# Side-chain replacements in a nanobody against an S1 motif protein

One isoleucine, set in a helix of the target, touched all three complementarity-determining regions (CDRs) of the starting nanobody. The target was an S1 motif domain-containing protein from Acidimicrobiales, possibly a single domain of it. Every structure and binding effect described here was computed, and none was measured.

Target sequence: MVEGTVVRVDKDEVLLDIGYKSEGVIPPRELPIRNGVDPSEIFAVGEKIEAVVLQREDKEGRLVLSKKRAQYERAWGGNRGDQRG

Starting nanobody: QVQLQESGGGLEQPGGSLRLSCATSGVTSGIQLIGWYRQAPGKQRELVATFSRRRGPNYADFVEGRFTISRDNAKNTVYLQMNGLRPEDTAVYYCHALVQVTSYGDFEEYWGQGTQVTVSS

Predicted starting complex, target first:
């Protein structure tokens, strides 16, 4: 689980600054949104979000991250007490 | 927990109009995106229109200006005004909400039960 700040939101990805001179990318399939929804409707530059590292580097040297897995692990692990309905 | 209740579906002639309603209840303050999807028999569910907190209304290309999404915050209700109905608009229409549930950017989705829209001559 890593925390990052959103630095770019495109139709095809969300880019996070994770604080280690590396960028993380969340591809569309790893966002908690339906097909046809533009990620910019949900995420904005400057927001802090948590994600899970799936791969240490893609072909462009970025960490591949998952928001879907982060949510699953938080729900399944049961160690977060701040979730509100 | 968010509950979504659709209404307003029915049988119409081509060129006719219907207004769908989606009443929202429960803890609705976290809704970031609300809108409409539709599913025709044998097809996958597809986006029709959304209203997001950040960008307002957005529409699928096939809408072609015929439908309008709107919101009445006093009534906690989102509407889909459907004009110029065509037989290919025949489907079950579902209200959908995406709700932020943590400060870490976690989201949950909620669906209504669906309302049938049928357009036939």

Positions are numbered sequentially along each chain, without an antibody numbering scheme. That isoleucine, I42, lay near the target's P32, V37, E41 and F43. The nanobody's CDR3 also reached the target's E50, K67, Q71 and R74, while its framework met R34. Each variant was built on the best design so far, called the working design, and compared with it.

## F to L at position 107

The binder with F to L at position 107 was predicted to outbind the starting design, and it became the working design. In CDR3, the leucine rested against the target's P32, I42 and F43 as the phenylalanine had, and kept the backbone hydrogen bond to Q71. The binder's T50 lost a hydrogen bond to the target's E41. These contacts did not explain the gain, though a smaller, more flexible side chain may have fitted the nonpolar patch more easily.

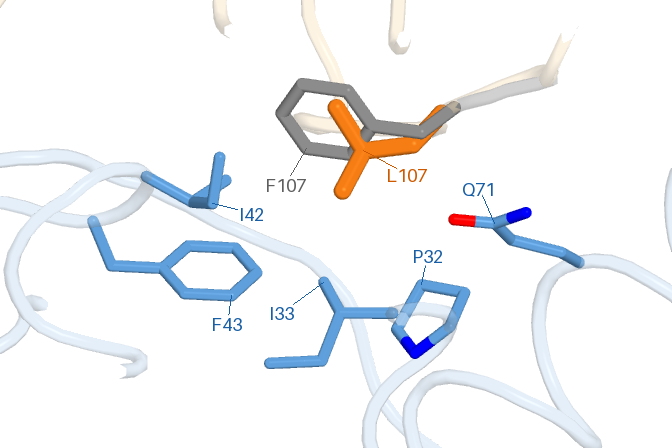
F to L at binder position 107 beside the target's P32, I42, F43 and Q71, with the old side chain gray, the new one orange and target residues blue. Here and below, any dashes link polar atoms that lie close in one sampled model; the text goes by what most predictions agree on, which may be fewer bonds.

## Y to L at position 104

Replacing Y with L at position 104 was predicted to strengthen binding, and the leucine was carried forward. Both residues used their CDR3 backbone to hydrogen bond with the target's K67 and the backbone of E50. The tyrosine had leaned on the target's E50 and R74, whereas the leucine lay against E3 and E50. The binder's D106 also stopped packing against R74 but kept its salt bridge. A compact nonpolar side chain seemed to suit the strand surface at E3 and E50.

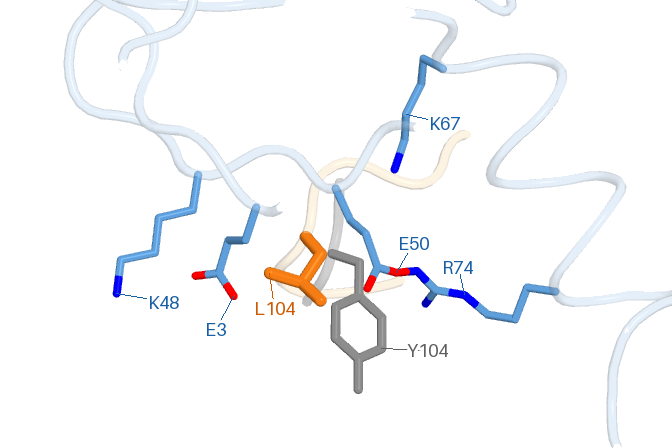
Y to L at binder position 104, with the target's E3, E50, K67 and R74.

## D to M at position 106

What D to M at position 106 did was sharply reduce predicted binding, so the aspartate stayed. In CDR3 it had formed salt bridges with the target's K67 and R74 and touched Q71. With methionine, the complex could not be modelled reliably. A longer, neutral side chain probably left the two positive charges without a partner.

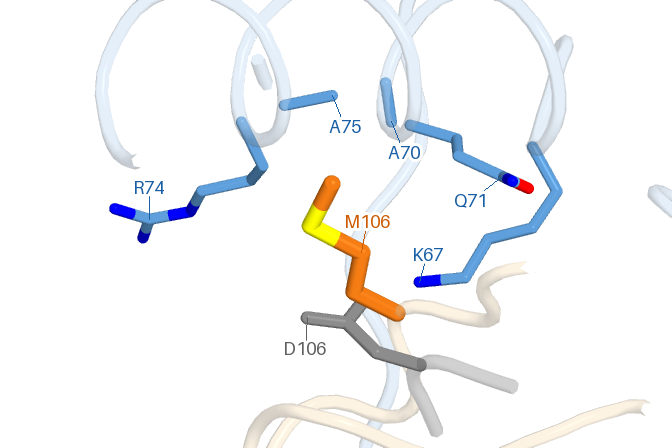
D to M at binder position 106, with the target's K67, Q71 and R74.

## L to R at position 104 and D to T at position 106

Set against the working design, L to R at position 104 with D to T at position 106 gave far worse predicted binding and was dropped. The arginine formed a salt bridge with the target's E50 but pressed against the positive R74, and it lost the leucine's backbone hydrogen bonds and contact with E3. The threonine still touched the target's Q71 but made neither salt bridge. The binder's L107 also left I42. Removing a negative charge and adding a positive one probably suited this basic patch poorly, though this variant could not divide the blame.

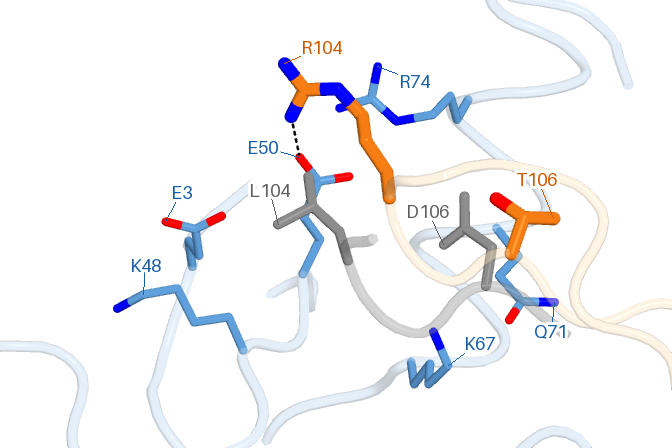
L to R at binder position 104 and D to T at position 106, with the target's E50, K67, Q71 and R74.

## L to V at position 33

For predicted binding, L to V at position 33 was detrimental, and the leucine was kept. From CDR1 it had spanned the target's V37 and I42, while valine reached only I42. Being one carbon shorter apparently left part of this nonpolar surface uncovered.

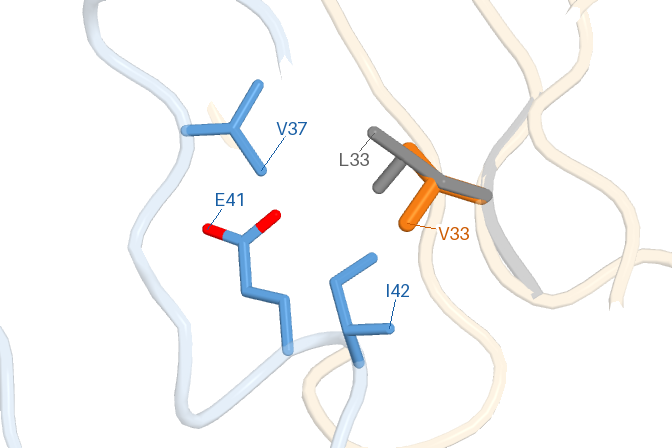
L to V at binder position 33, with the target's V37, E41 and I42.

## T to I at position 50

The replacement of T with I at position 50 registered as making little difference to predicted affinity and was not adopted. Either side chain only grazed the target's E41 from CDR2, which suggested a marginal position. The binder's L98 lost contact with the target's I33 at no evident cost.

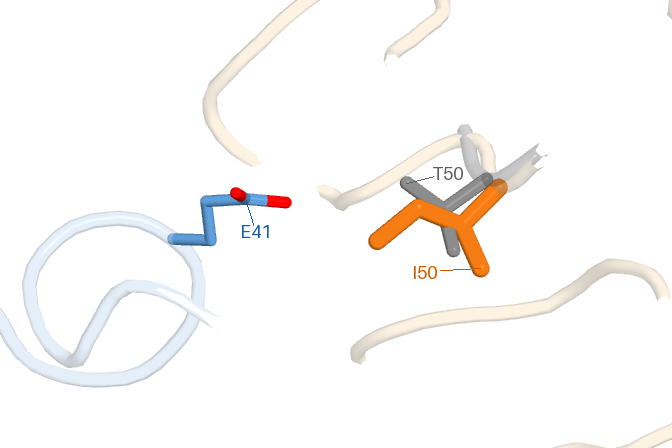
T to I at binder position 50, with the target's E41.

## L to R at position 104

The binder with L to R at position 104 alone was predicted to underperform the working design, which kept its leucine. This time the backbone hydrogen bonds to the target's E50 and K67 survived, and the arginine again formed a salt bridge with E50. However, it lost the contact with E3 and brought its charge near R74. Repulsion and lost packing plausibly outweighed the new ion pair. The setback was smaller than in the double variant, implying that threonine at position 106 had added to that loss.

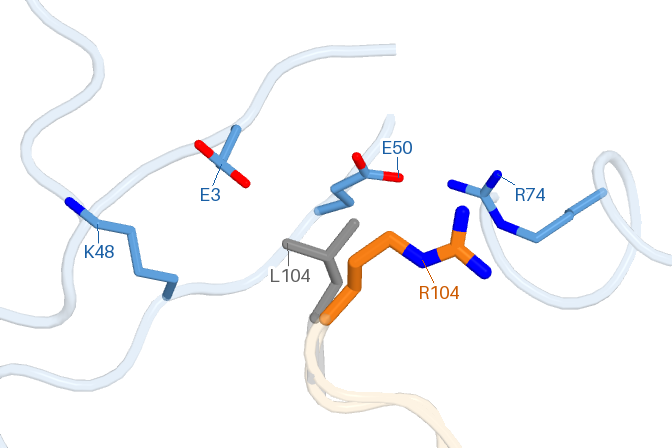
L to R at binder position 104, with the target's E3, E50 and R74.

## N to L at position 58

Replacing N with L at position 58 was predicted to leave binding essentially unchanged, so the asparagine remained. It had only brushed the target's E41 from CDR2, whereas leucine packed against it. The binder's S52 gained a hydrogen bond and R55 a salt bridge to E41, while L98 lost the target's I33. Extra contacts around this glutamate brought no net benefit.

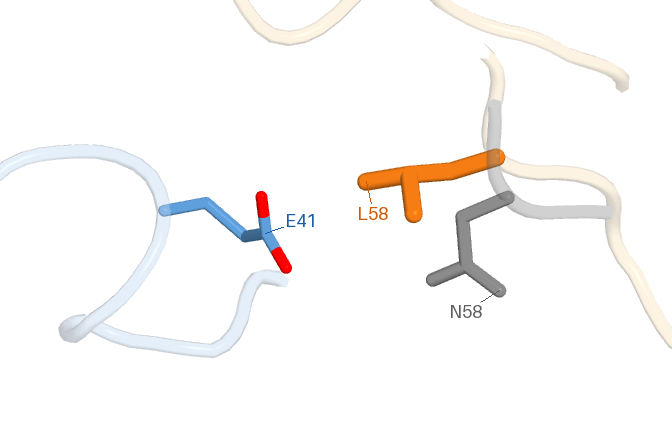
N to L at binder position 58, with the target's E41.

## L to I at position 98

What L to I at position 98 did was leave predicted binding about where it was, and it was not taken up. This CDR3 residue kept its contacts with the target's I33 and I42 and added V37. Meanwhile, the binder's E109 traded its salt bridge with the target's R34 for a backbone hydrogen bond to that residue. Either isomer seemed adequate for this nonpolar surface.

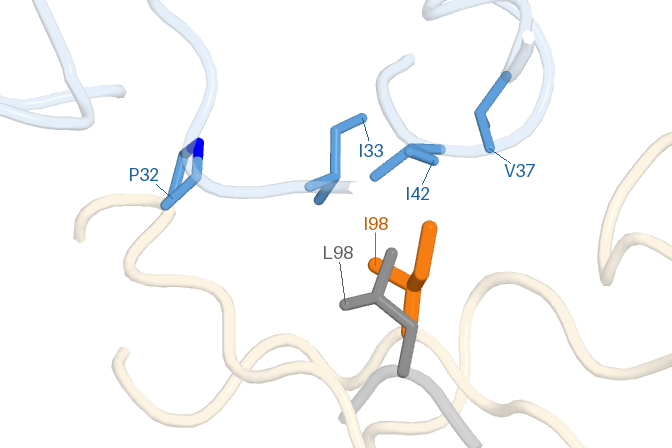
L to I at binder position 98, with the target's I33, V37 and I42.

## D to S at position 106

Compared with the working design, D to S at position 106 gave worse predicted binding and was set aside. Serine still touched the target's Q71 but lost the salt bridges to K67 and R74. Methionine, threonine and serine differed in size and polarity, yet every variant carrying one fell behind, pointing to the negative charge as the missing feature.

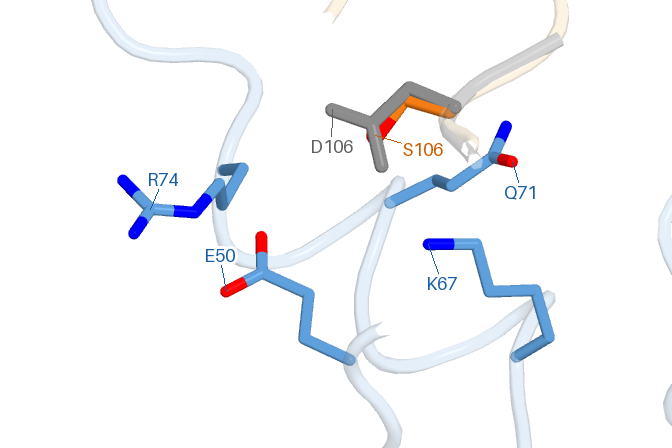
D to S at binder position 106, with the target's K67, Q71 and R74.

## N to H at position 58 and T to D at position 102

For predicted binding, N to H at position 58 with T to D at position 102 was detrimental, and neither was kept. The original residues, in CDR2 and CDR3, had just skimmed the target's E41 and R74 respectively. Neither replacement made a lasting contact, so the added acid found no partner in R74. The binder's L104 shifted from the target's E3 toward R74, which may have contributed, but the responsible replacement could not be identified.

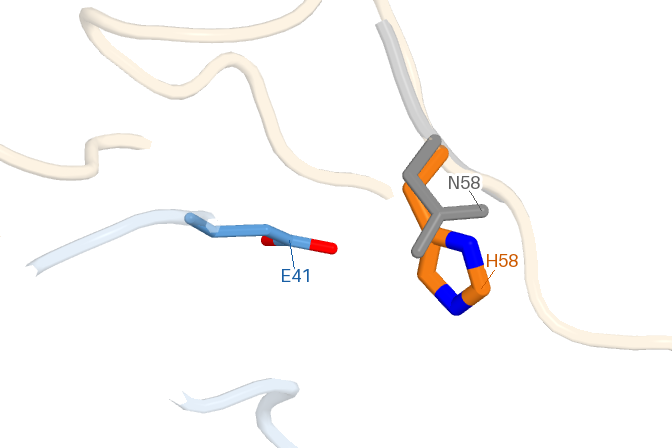
N to H at binder position 58, with the target's E41.

## H to E at position 96

The replacement of H with E at position 96 registered as roughly neutral for predicted affinity and was not retained. At the base of CDR3, both residues had only glancing contact with the target's R34, and no salt bridge formed. Elsewhere, contacts were gained with the target's G36 and E41 and lost with V37, I42 and F43, perhaps cancelling out.

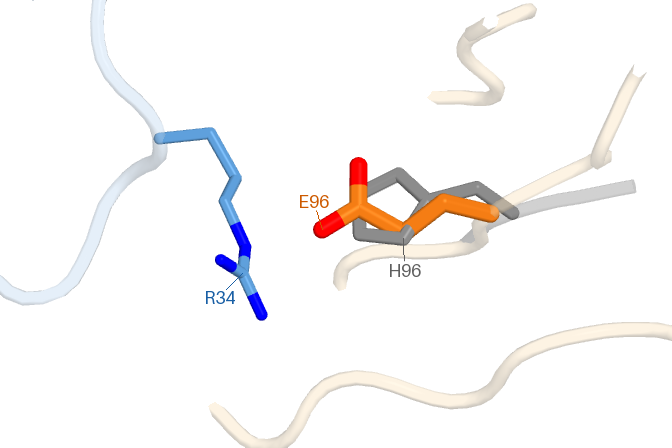
H to E at binder position 96, with the target's R34.

## R to L at position 54 and E to M at position 109

The binder with R to L at position 54 and E to M at position 109 was predicted to outbind the working design, and took its place. In CDR2, leucine kept the arginine's contacts with the target's E41, I42 and A44 and added F43. In CDR3, methionine gave up the salt bridge to the target's R34 and lay along P32, I33 and R34. The framework's Y37 gained a hydrogen bond to the backbone of the target's N35, although the framework's R45 came near the like-charged R34. Broader nonpolar coverage was a plausible reason for the gain, but neither replacement was tested alone.

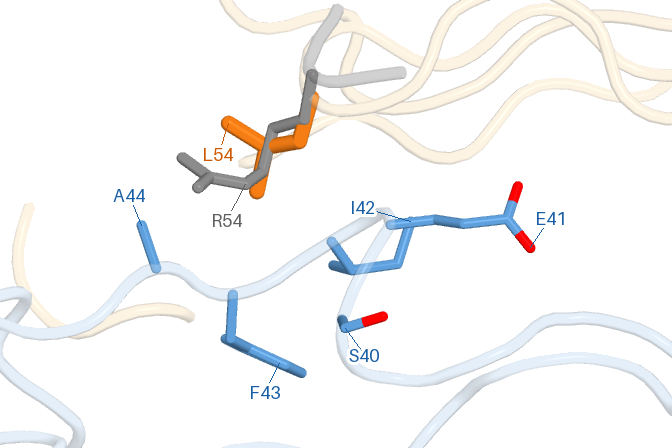
R to L at binder position 54, with the target's E41, I42, F43 and A44.

## L to F at position 107 and M to D at position 109

Replacing L with F at position 107 and M with D at position 109 was predicted to weaken binding greatly, and both were discarded. The original CDR3 pair had covered the target's P32, I33, R34, I42 and F43, but the variant yielded no dependable bound structure. Phenylalanine had already been the less favored choice at position 107, though it had allowed a modelled complex. A short, charged aspartate beside nonpolar residues may have compounded that disadvantage.

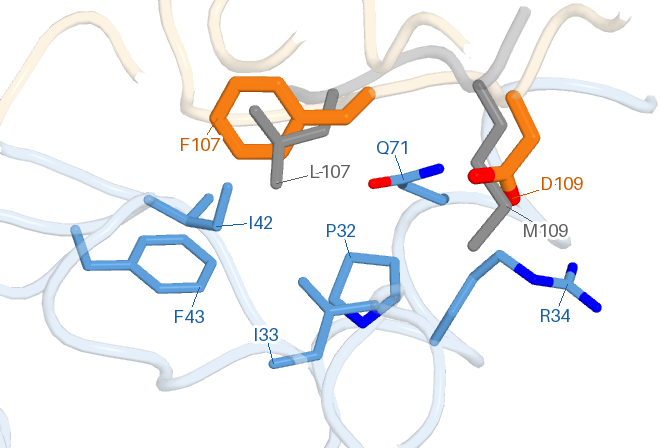
L to F at binder position 107 and M to D at position 109, with the target's P32, I33, R34, I42 and F43.

## R to F at position 53 and L to V at position 54

What R to F at position 53 and L to V at position 54 did together was cut predicted binding sharply, so the working design stood. The arginine had formed a salt bridge with the target's E47, while phenylalanine found no stable contact. Valine touched only the target's E41, losing I42, F43 and A44. Either of these CDR2 losses could have mattered.

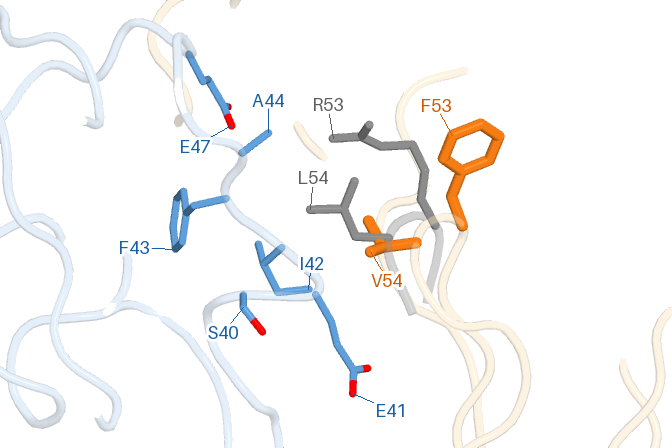
R to F at binder position 53 and L to V at position 54, with the target's E41, I42, F43, A44 and E47.

## Q to R at position 100

Set against the working design, Q to R at position 100 gave better predicted binding and was kept. The CDR3 glutamine had made no consistent contact. Arginine hydrogen bonded to the backbone of the target's I42 and formed a salt bridge with E47, while the binder's R53 lost its own bridge to E47. The advantage may have come from one long side chain engaging both the acid and the backbone.

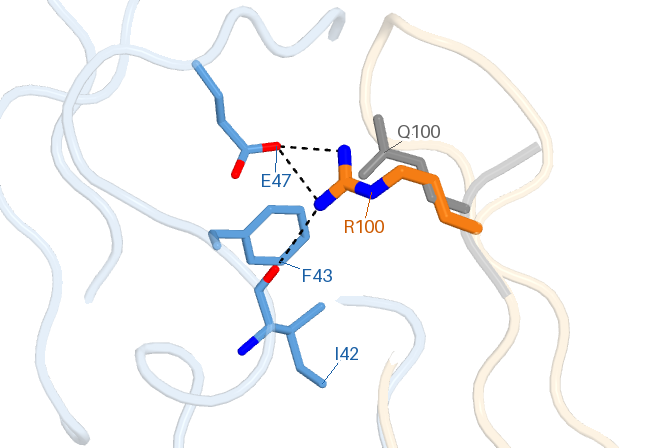
Q to R at binder position 100, with the target's I42, F43 and E47.

## The final design

The best design carried L54, R100, L104, L107 and M109 as its replacements. It was predicted to bind far better than the start, with moderate confidence in the modelled interface.

Final nanobody: QVQLQESGGGLEQPGGSLRLSCATSGVTSGIQLIGWYRQAPGKQRELVATFSRLRGPNYADFVEGRFTISRDNAKNTVYLQMNGLRPEDTAVYYCHALVRVTSLGDLEMYWGQGTQVTVSS

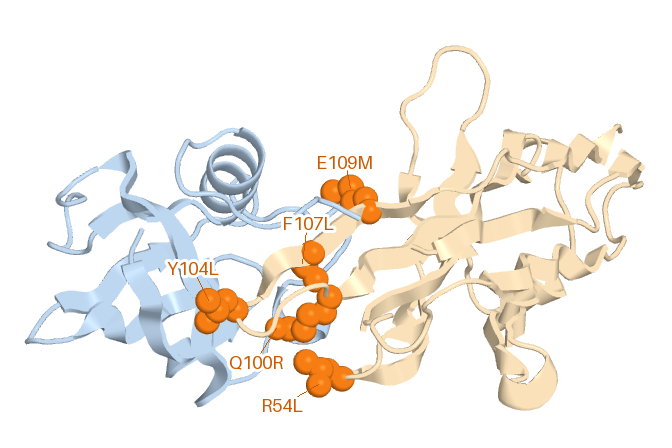
The whole final complex, with the target pale blue, the binder pale orange and the side chains that differed from the start as orange spheres.

## What this target wanted from a binder

The predictions favored aliphatic coverage of the target's I42 and its neighbors P32, I33, V37, F43 and A44. Leucine served at binder positions 33 and 107, and leucine or isoleucine at 98. L54 and M109 were favored as a pair. Designs with the shorter valine at position 33 or 54 lost reach and fell behind.

Around that patch, the predictions favored well-placed charges: binder D106 against the target's K67 and R74, and binder R100 against E47. Position 104 did best as leucine, with its backbone bonded to the target's E50 and K67. The changes to avoid were neutralizing position 106, placing arginine at 104 near the target's R74, and the paired replacements tried at 53 and 54, 58 and 102, or 107 and 109. Single replacements at binder positions 50, 58 and 96 offered no predicted gain.